The target is a universal stress protein.

Target sequence: MYQKIVVPIDNSDTAAAAFDHALALAQLAKSELILLHVSDISRATIASSVMPGLDLPSYDEQRDRVEGEIQAMLDRLSLQAQNQGIACSNRLIEQRGGNAADALLKAAALVHADLIVMGTHGYSGFMHLIFGSMAESLLHRTTIPVLLVRLNEDDDE

Starting binder sequence: SSLSAFSRLIRALARGDIFINLPSARGREDLLKFFRNEEVLERAIEIIRGLLPPDEAEEAVEEFEEDWEELVEELEEELEEEEQ

Co-folded model of the target and the binder:
Amino acid sequence: MYQKIVVPIDNSDTAAAAFDHALALAQLAKSELILLHVSDISRATIASSVMPGLDLPSYDEQRDRVEGEIQAMLDRLSLQAQNQGIACSNRLIEQRGGNAADALLKAAALVHADLIVMGTHGYSGFMHLIFGSMAESLLHRTTIPVLLVRLNEDDDE
Amino acid sequence: SSLSAFSRLIRALARGDIFINLPSARGREDLLKFFRNEEVLERAIEIIRGLLPPDEAEEAVEEFEEDWEELVEELEEELEEEEQ
């Protein structure tokens, strides 16, 4: 039970909390971790629209820089898990448009994951765009159990 | 660090800061079965004892076991409420 755990990863505090909890669970269950990030290239185009400066890096350069930072983070987290005796791999999934939750669920199914651990903000929090609507879409589509880790920002009770 | 992660996981589960979207009561029963497994608890205790000096480990284990029991009781209560 809980032998292959998928963890969606980005730079958010919620993803960091999800990773910490997944790592603790993996030590208890002797699980393998698989860290996934879905990179949506079409969102880089939206960011360019909001900042109309003519000196912005090219579309390909922006993509390469962001994906490089994410891959480095995935590699650091994988090493952290491996240093604690947990088998851990990662994959950056690149897509152009489409549903990020679908891409993540396909990857989870291919590795035969039996649990997904992901983070969310509380009811008043705002998630980053990469994970904003993905959690809701994933929860509606998944046949794999999902453990949601909520950060209690308690903006206000 | 690993001890901190265990404490955060157990406390988050006990406080309801982690919730599981399981499509059925079977999923909650499976989670309860996992945490009732004495081998899992023994493994957690071994990890704690490996991370701390012996004189500190005994107190940490006692505190962890109390948090673990509280989690199990809360999961049992949630499952009973769903059946009613």
């Amino acid at each position: 039970m809980y032998q292959k755990i998928v963890v969606p990863i980005d730079n958010s505090d919620t993803a960091a909390a999800a990773f910490d909890h997944a790592l603790a669970l993996a030590q208890l269950a002797k699980s393998e971790l698989i860290l996934l990030h879905v990179s949506d290239i079409s969102r880089a185009t939206i960011a360019s629209s909001v900042m109309p400066g003519l000196d912005l890096p090219s579309y390909d350069e922006q993509r390469d820089r962001v994906e490089g930072e994410i891959q480095a983070m995935l590699d650091r987290l994988s090493l952290q898990a491996q240093n604690q005796g947990i088998a851990c791999s990662n994959r950056l999934i690149e897509q152009r448009g489409g549903n990020a939750a679908d891409a993540l669920l396909k990857a989870a199914a291919l590795v035969h994951a039996d649990l997904i651990v992901m983070g969310t903000h509380g009811y008043s929090g705002f998630m980053h765009l990469i994970f904003g609507s993905m959690a809701e879409s994933l929860l509606h589509r998944t046949t794999i159990p999902v453990l949601l880790v909520r950060l209690n920002e308690d903006d206000d009770e | 660090s690993s001890l901190s992660a265990f404490s955060r996981l157990i406390r988050a589960l006990a406080r309801g800061d982690i919730f599981i979207n399981l499509p059925s009561a079977r999923g909650r029963e499976d989670l309860l079965k996992f945490f009732r497994n004495e081998e899992v608890l023994e493994r957690a205790i071994e990890i704690i004892r490996g991370l701390l000096p012996p004189d500190e480990a005994e107190e940490a284990v006692e505190e962890f076991e109390e948090d673990w029991e509280e989690l199990v009781e809360e999961l049992e209560e949630e499952l009973e409420e769903e059946e009613q």

All structures and changes in binding described here are predictions from a computational model, and none has been observed experimentally.

The first step swaps L to I at position 31, in the binder's second helix, where the leucine rests against the target's Y2. The variant underperforms the parent sequence in silico and is dropped. It has no reliably predicted binding arrangement, so its contacts cannot be read. Isoleucine branches closer to the backbone, which may suit both the helix and the reach toward Y2 less well.

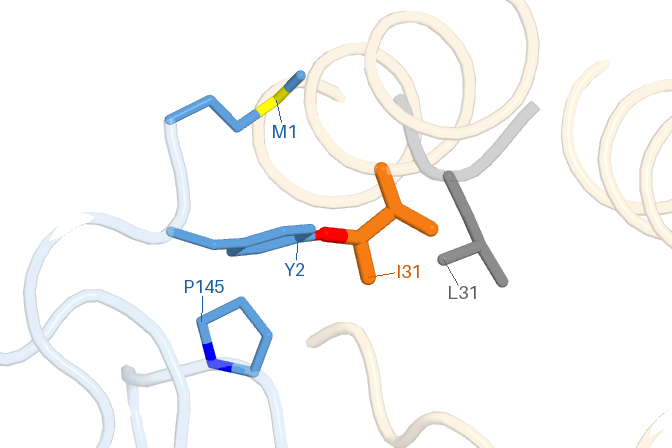
L to I at binder position 31 near target M1, Y2 and P145, with the old side chain in gray, the new one in orange and target residues in blue. These views use one predicted model apiece and draw its polar contacts as dashes; a bond that most other predictions lack is treated as absent in the text.

Step 2 combines R to Y at position 8, F to Y at position 34 and A to K at position 44. R8, in the first helix, forms a salt bridge with target D20. F34, in the second, lies against target Y2, L25, L28 and A29, while A44, in the third, grazes L28. In silico, the combination underperforms and is set aside. The model cannot place it with confidence. Losing the salt bridge or bringing polar groups to a largely nonpolar patch could each be responsible.

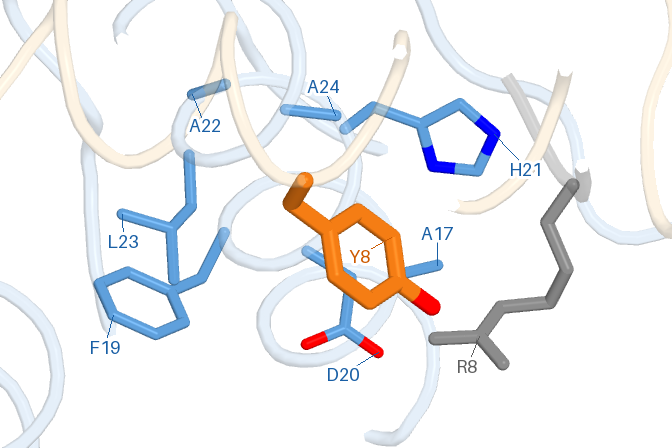
R to Y at position 8 near target D20, H21 and A24, with the variant laid onto the earlier design's pose.

Step 3 changes R to K at position 43. This third-helix arginine hydrogen-bonds to the backbone of target L28 and leans on L28 and K30, despite sharing the charge of K30. The swap underperforms in silico and is not kept. No dependable pose emerges. Lysine retains the charge, so arginine's longer reach and broader hydrogen-bonding group are probably what matter.

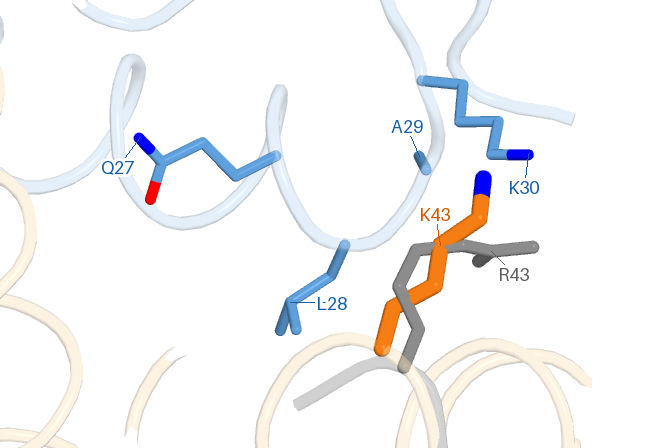
R to K at position 43 near target Q27, L28, A29 and K30, with the variant laid onto the earlier design's pose.

Step 4 swaps F to M at position 34, replacing the ring that meets target Y2, L25, L28 and A29. The parent sequence stays, as methionine underperforms in silico. The placement of the variant is uncertain, but a flexible chain may fill this site less well than a flat, rigid ring, even though both are nonpolar.

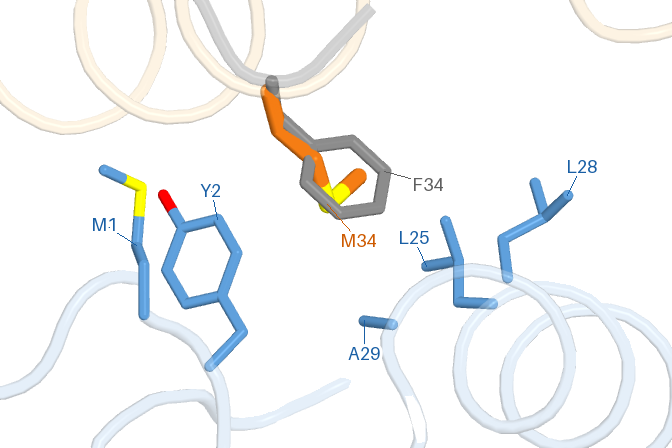
F to M at position 34, with target M1, Y2, L25, L28 and A29.

Step 5 brings F to L at position 6, I to R at position 18 and F to L at position 19. F6, in the first helix, touches target A24, Q27 and L28. On the binder's strand, I18 contacts target L147 and V149, while F19 pairs its backbone with L148 and touches L148 and R150. Together the swaps underperform in silico and are discarded. There is no trustworthy pose to inspect. A charge at position 18, facing nonpolar side chains, is a plausible cause, although it is not tested alone.

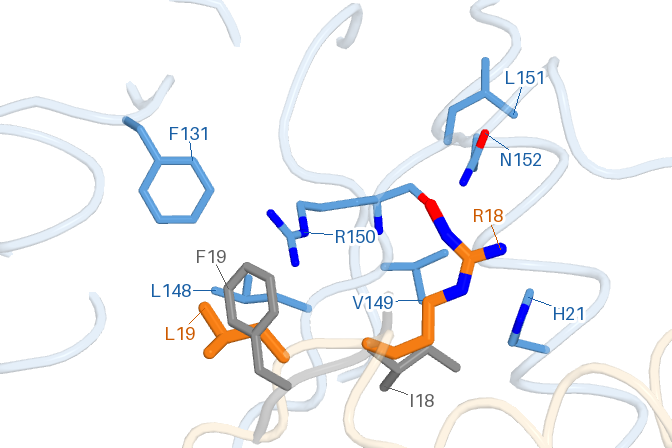
F to L at position 19 and I to R at position 18, with target H21, F131, L148, V149 and R150.

Step 6 makes the swaps A to Q at position 5, A to H at position 12 and L to F at position 31. Both alanines sit in the first helix, A5 only brushing target D20 and A24, and A12 brushing H21. L31 contacts target Y2. This variant outperforms in silico and becomes the parent sequence. Q5 now rests on target A24, H12 touches and hydrogen-bonds to H21 and D155, and F31 reaches L147 as well as Y2. Binder P23 gains contact with target T143. Meanwhile, the binder loses the hydrogen bond from S2 to Q84, the salt bridge from R8 to D20 and the backbone bond from D17 to R150. The larger side chains seem to fill unused space, but the credit cannot be divided among them.

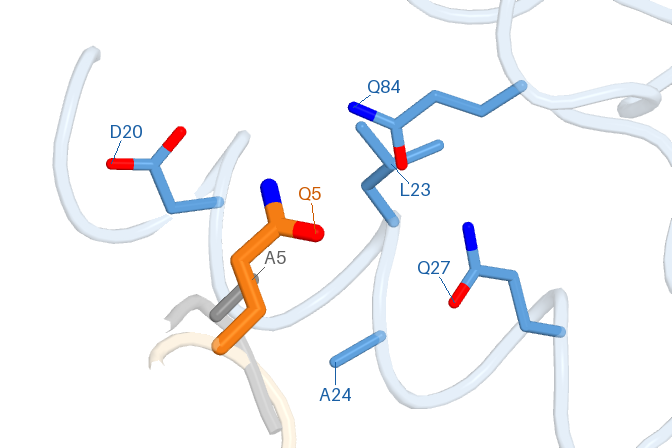
A to Q at position 5, with target D20, L23, A24, Q27 and Q84.

Step 7 tries F to L at position 19 by itself. In the current parent sequence, this strand residue touches target L129, F131 and L148 and bonds to the backbone of L148. Leucine outperforms phenylalanine in silico and is carried forward. It keeps both interactions with L148 but no longer reaches L129 or F131. Binder N21 gains contact with target V146, while H12 stops resting against D155. The smaller side chain may let the paired strands settle together more comfortably. The result also suggests that this swap was not the problem in step 5, although the background differs.

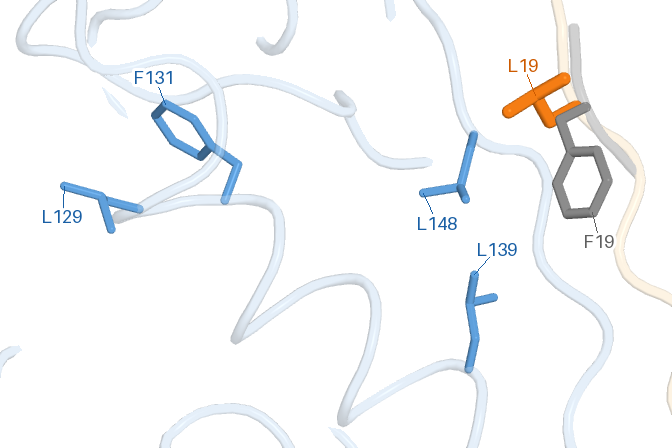
F to L at position 19, with target L129, F131, L139 and L148.

Step 8 swaps R to E at position 15, a first-helix residue with no lasting contact with the target. The variant underperforms by a wide margin in silico and is dropped. Glutamate makes no lasting contact either, so the contacts do not explain the result. One possibility is that the added negative charge is unwelcome near the target's acidic C-terminal tail.

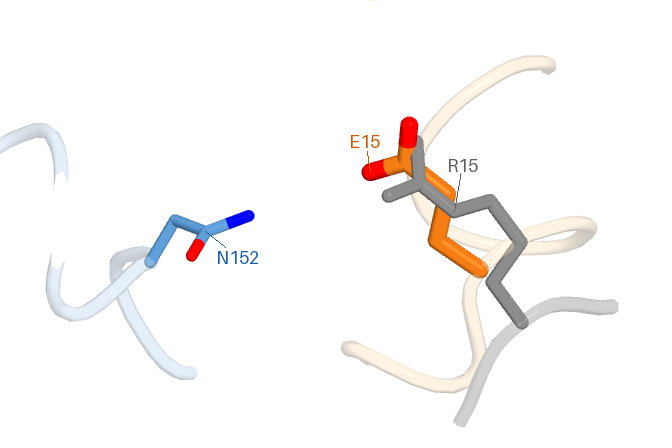
R to E at position 15, with target N152.

Step 9 changes A to V at position 44, where the third helix only skims target L28. In silico, valine underperforms severely, leaving the parent sequence in place. The model finds no convincing pose. The site may lack room for a larger side chain, which would also fit the result with lysine in step 2.

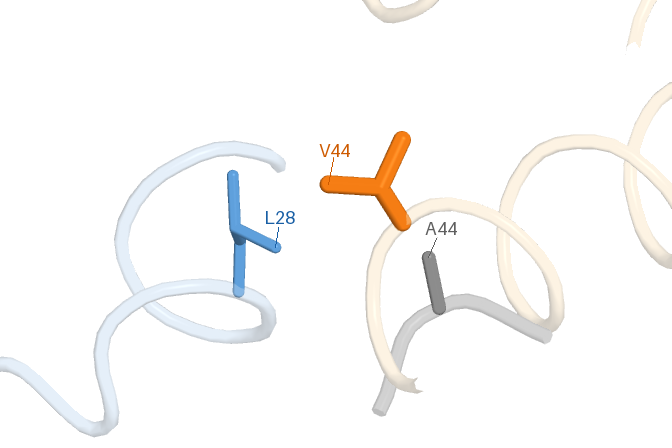
A to V at position 44, with target L28.

Step 10 swaps L to A at position 22, in the loop after the binder's strand, where leucine lies against target P145. Alanine underperforms markedly in silico and is not retained. It hardly reaches P145, and neighboring contacts disappear too: binder I20 with target L147, N21 with V146 and P23 with I144. Binder I47 gains contact with target Q27. Leucine's bulk appears to hold this whole segment against the target.

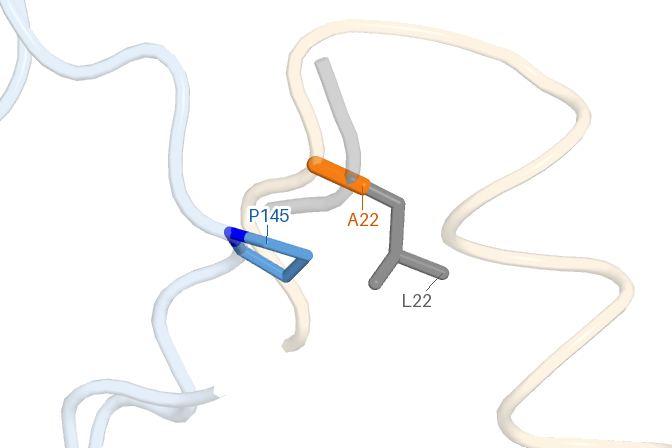
L to A at position 22, with target P145.

Step 11 changes Q to L at position 5, the first-helix residue resting on target A24. A large drop follows, with the variant underperforming in silico, and glutamine stays. Leucine lies against target D20 instead, and binder N21 loses contact with target V146. A purely nonpolar side chain is probably a poor partner for the aspartate, whereas glutamine can both make surface contact and tolerate polar neighbors.

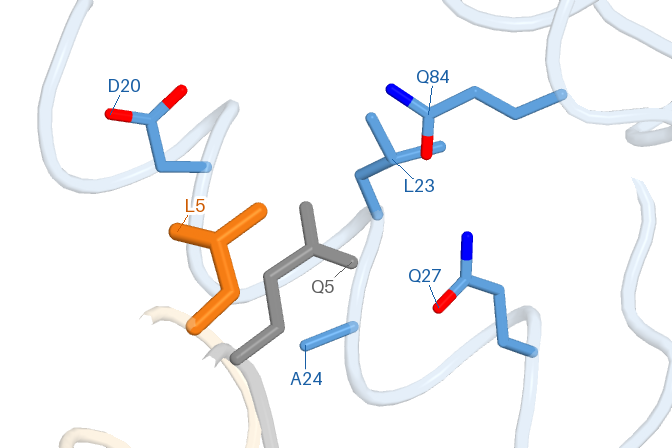
Q to L at position 5, with target D20, L23, A24, Q27 and Q84.

Step 12 swaps F to I at position 6, where the first helix meets target A24, Q27 and L28. The variant strongly outperforms in silico and becomes the parent sequence. Isoleucine touches the same residues, while binder Q5 gains contact with target L23 and binder P23 with target P145. The more compact side chain may allow the binder to seat more closely. Leucine at this position appeared only alongside other swaps, so its own effect is unknown.

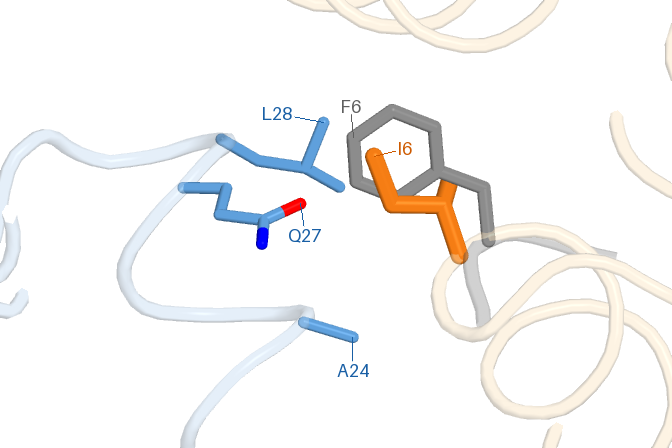
F to I at position 6, with target A24, Q27 and L28.

Step 13 tests F to Y at position 34 alone. The phenylalanine now contacts target M1 along with Y2, L25, L28 and A29. Tyrosine underperforms heavily in silico and is rejected. No pose is predicted with confidence, but the only chemical difference is a hydroxyl group, which may be crowded or left without a hydrogen-bond partner. Taken with the methionine result, this points to a site that prefers an unsubstituted ring.

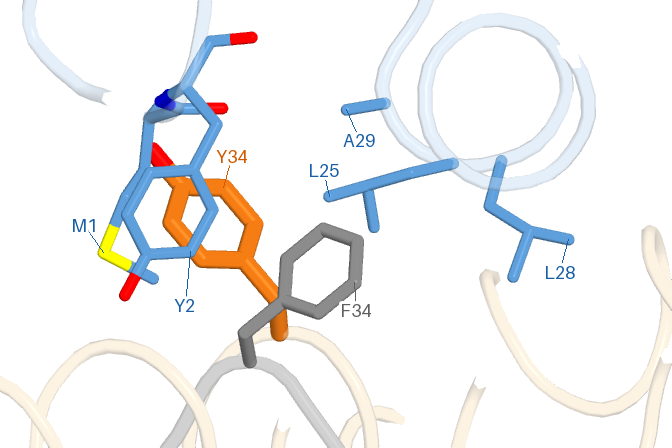
F to Y at position 34 near target M1, Y2, L25, L28 and A29, with the variant laid onto the earlier design's pose.

Step 14 introduces S to P at position 2, G to P at position 27 and E to P at position 69. Neither S2, in the N-terminal loop, nor E69, in the fourth helix, holds a target contact, and G27, in the second helix, grazes target Y2. In silico, this set underperforms substantially and is dropped. Binder P2 touches target Q27, P27 touches P145 and P69 stays out of contact. The third helix gains contacts with target Q27 and L28, but binder L22 loses P145, P23 loses I144 and F34 loses L25. Proline lacks the backbone hydrogen that helices rely on, so distortion is plausible, though no single swap can be blamed.

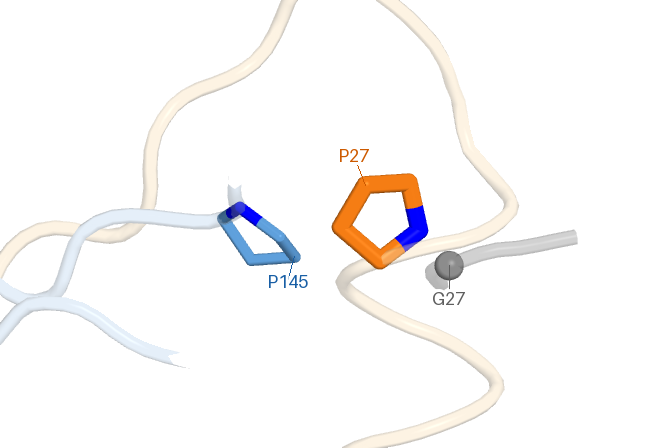
G to P at position 27, with target P145.

Step 15 combines L to A at position 3, D to E at position 30 and A to G at position 44. L3, in the N-terminal loop, has no stable target contact, D30 in the second helix touches target M1, and A44 skims target L28. The variant performs about the same in silico, and the parent sequence is kept. Each new residue behaves much like the old one. Binder S2 gains a hydrogen bond to target Q27 and V40 gains contact with L28, while Q5 loses L23. These swaps appear mild, although opposing effects could cancel.

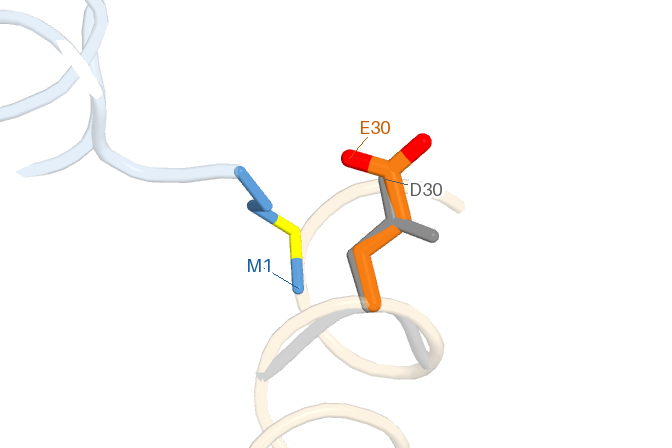
D to E at position 30, with target M1.

Step 16 swaps L to P at position 22, the loop residue lying against target P145. Proline underperforms by a large margin in silico and is not adopted. It makes only glancing contact with P145, and binder N21 again loses target V146. As with alanine, a short side chain probably cannot supply leucine's reach, and proline may also constrain the loop.

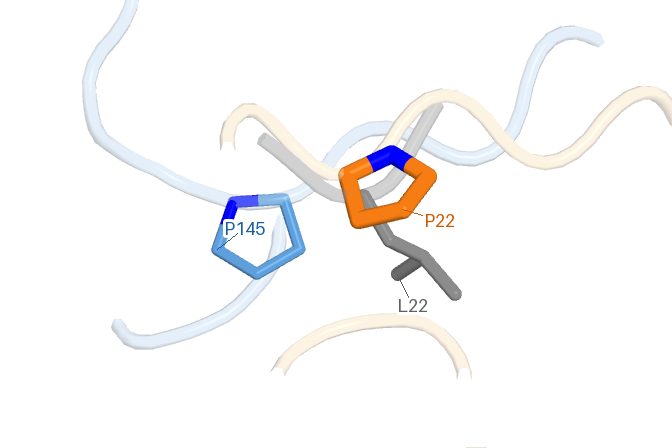
L to P at position 22, with target P145.

Step 17 makes the swaps L to R at position 9, F to Y at position 31 and I to L at position 47. L9, in the first helix, contacts target H21, A24 and L25. F31 touches target Y2 and L147, and I47, in the third helix, brushes Q27. The combination underperforms sharply in silico, so the parent sequence stands. The binder shifts on the target, with R9 forming a salt bridge to D20 in place of the leucine's contacts. Y31 keeps its neighbors and adds hydrogen bonds to target H21 and, through the backbone, Y2, while L47 grazes Q27 and L28. Binder L13 and V40 gain contacts, but I6 loses target A24 and L28, and Q5 loses L23. The new polar bonds seem not to repay the disturbed nonpolar fit, though these swaps are not separated.

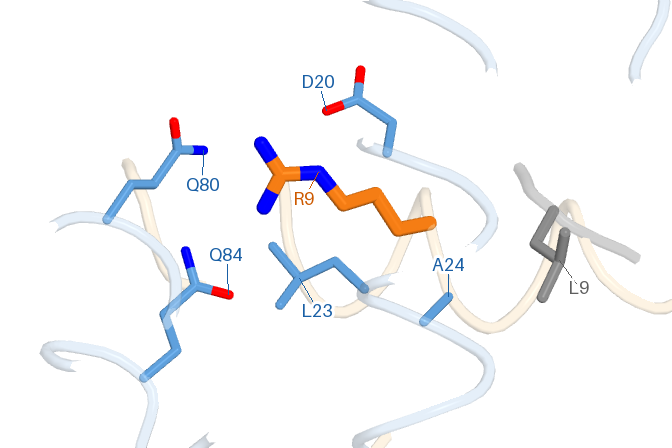
L to R at position 9 near target D20, L23 and A24, with the old binder laid onto the new pose.

The best design overall comes from step 12. It carries A to Q at position 5, F to I at position 6, A to H at position 12, F to L at position 19 and L to F at position 31. It far outperforms the starting design in silico, and its interface is predicted with confidence.

Final binder sequence: SSLSQISRLIRHLARGDILINLPSARGREDFLKFFRNEEVLERAIEIIRGLLPPDEAEEAVEEFEEDWEELVEELEEELEEEEQ

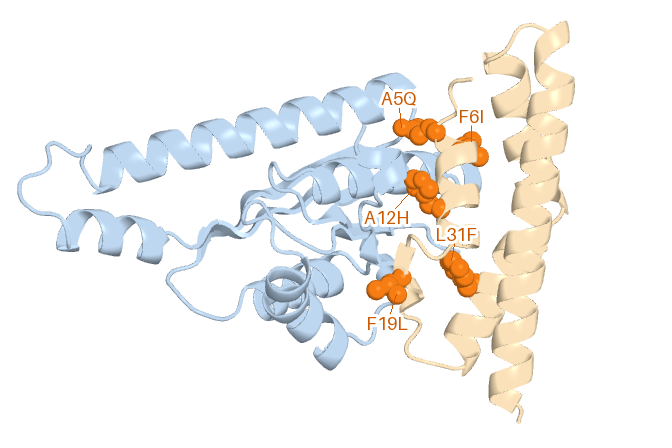
The final complex, with the target in pale blue, the binder in pale orange and side chains that differ from the start as orange spheres.

The predictions favor a binder that covers the target's helical face from H21 to A29 and pairs a strand with V146 to L148. On the helical face, they favor a compact nonpolar isoleucine at binder position 6, phenylalanine at 34 and arginine at 43 to bond with the backbone of target L28. Glutamine is preferred to leucine at position 5, where it hydrogen-bonds to target Q27 in the final model. L9, H12 and F31 complete this surface, although they were varied to or from these residues only in combination. Along the strand, the models favor nonpolar I18 and I20 against target L147, leucine at 19, backbone pairing through positions 19 and 21, and a full-length leucine at 22 against target P145.

The predictions disfavor tyrosine or methionine at position 34, isoleucine at 31, lysine at 43, a short side chain at 22, extra bulk at 44 and glutamate at 15. With less certainty, because the evidence comes from combined swaps, they also argue against charges at positions 9 and 18 and prolines in the helices.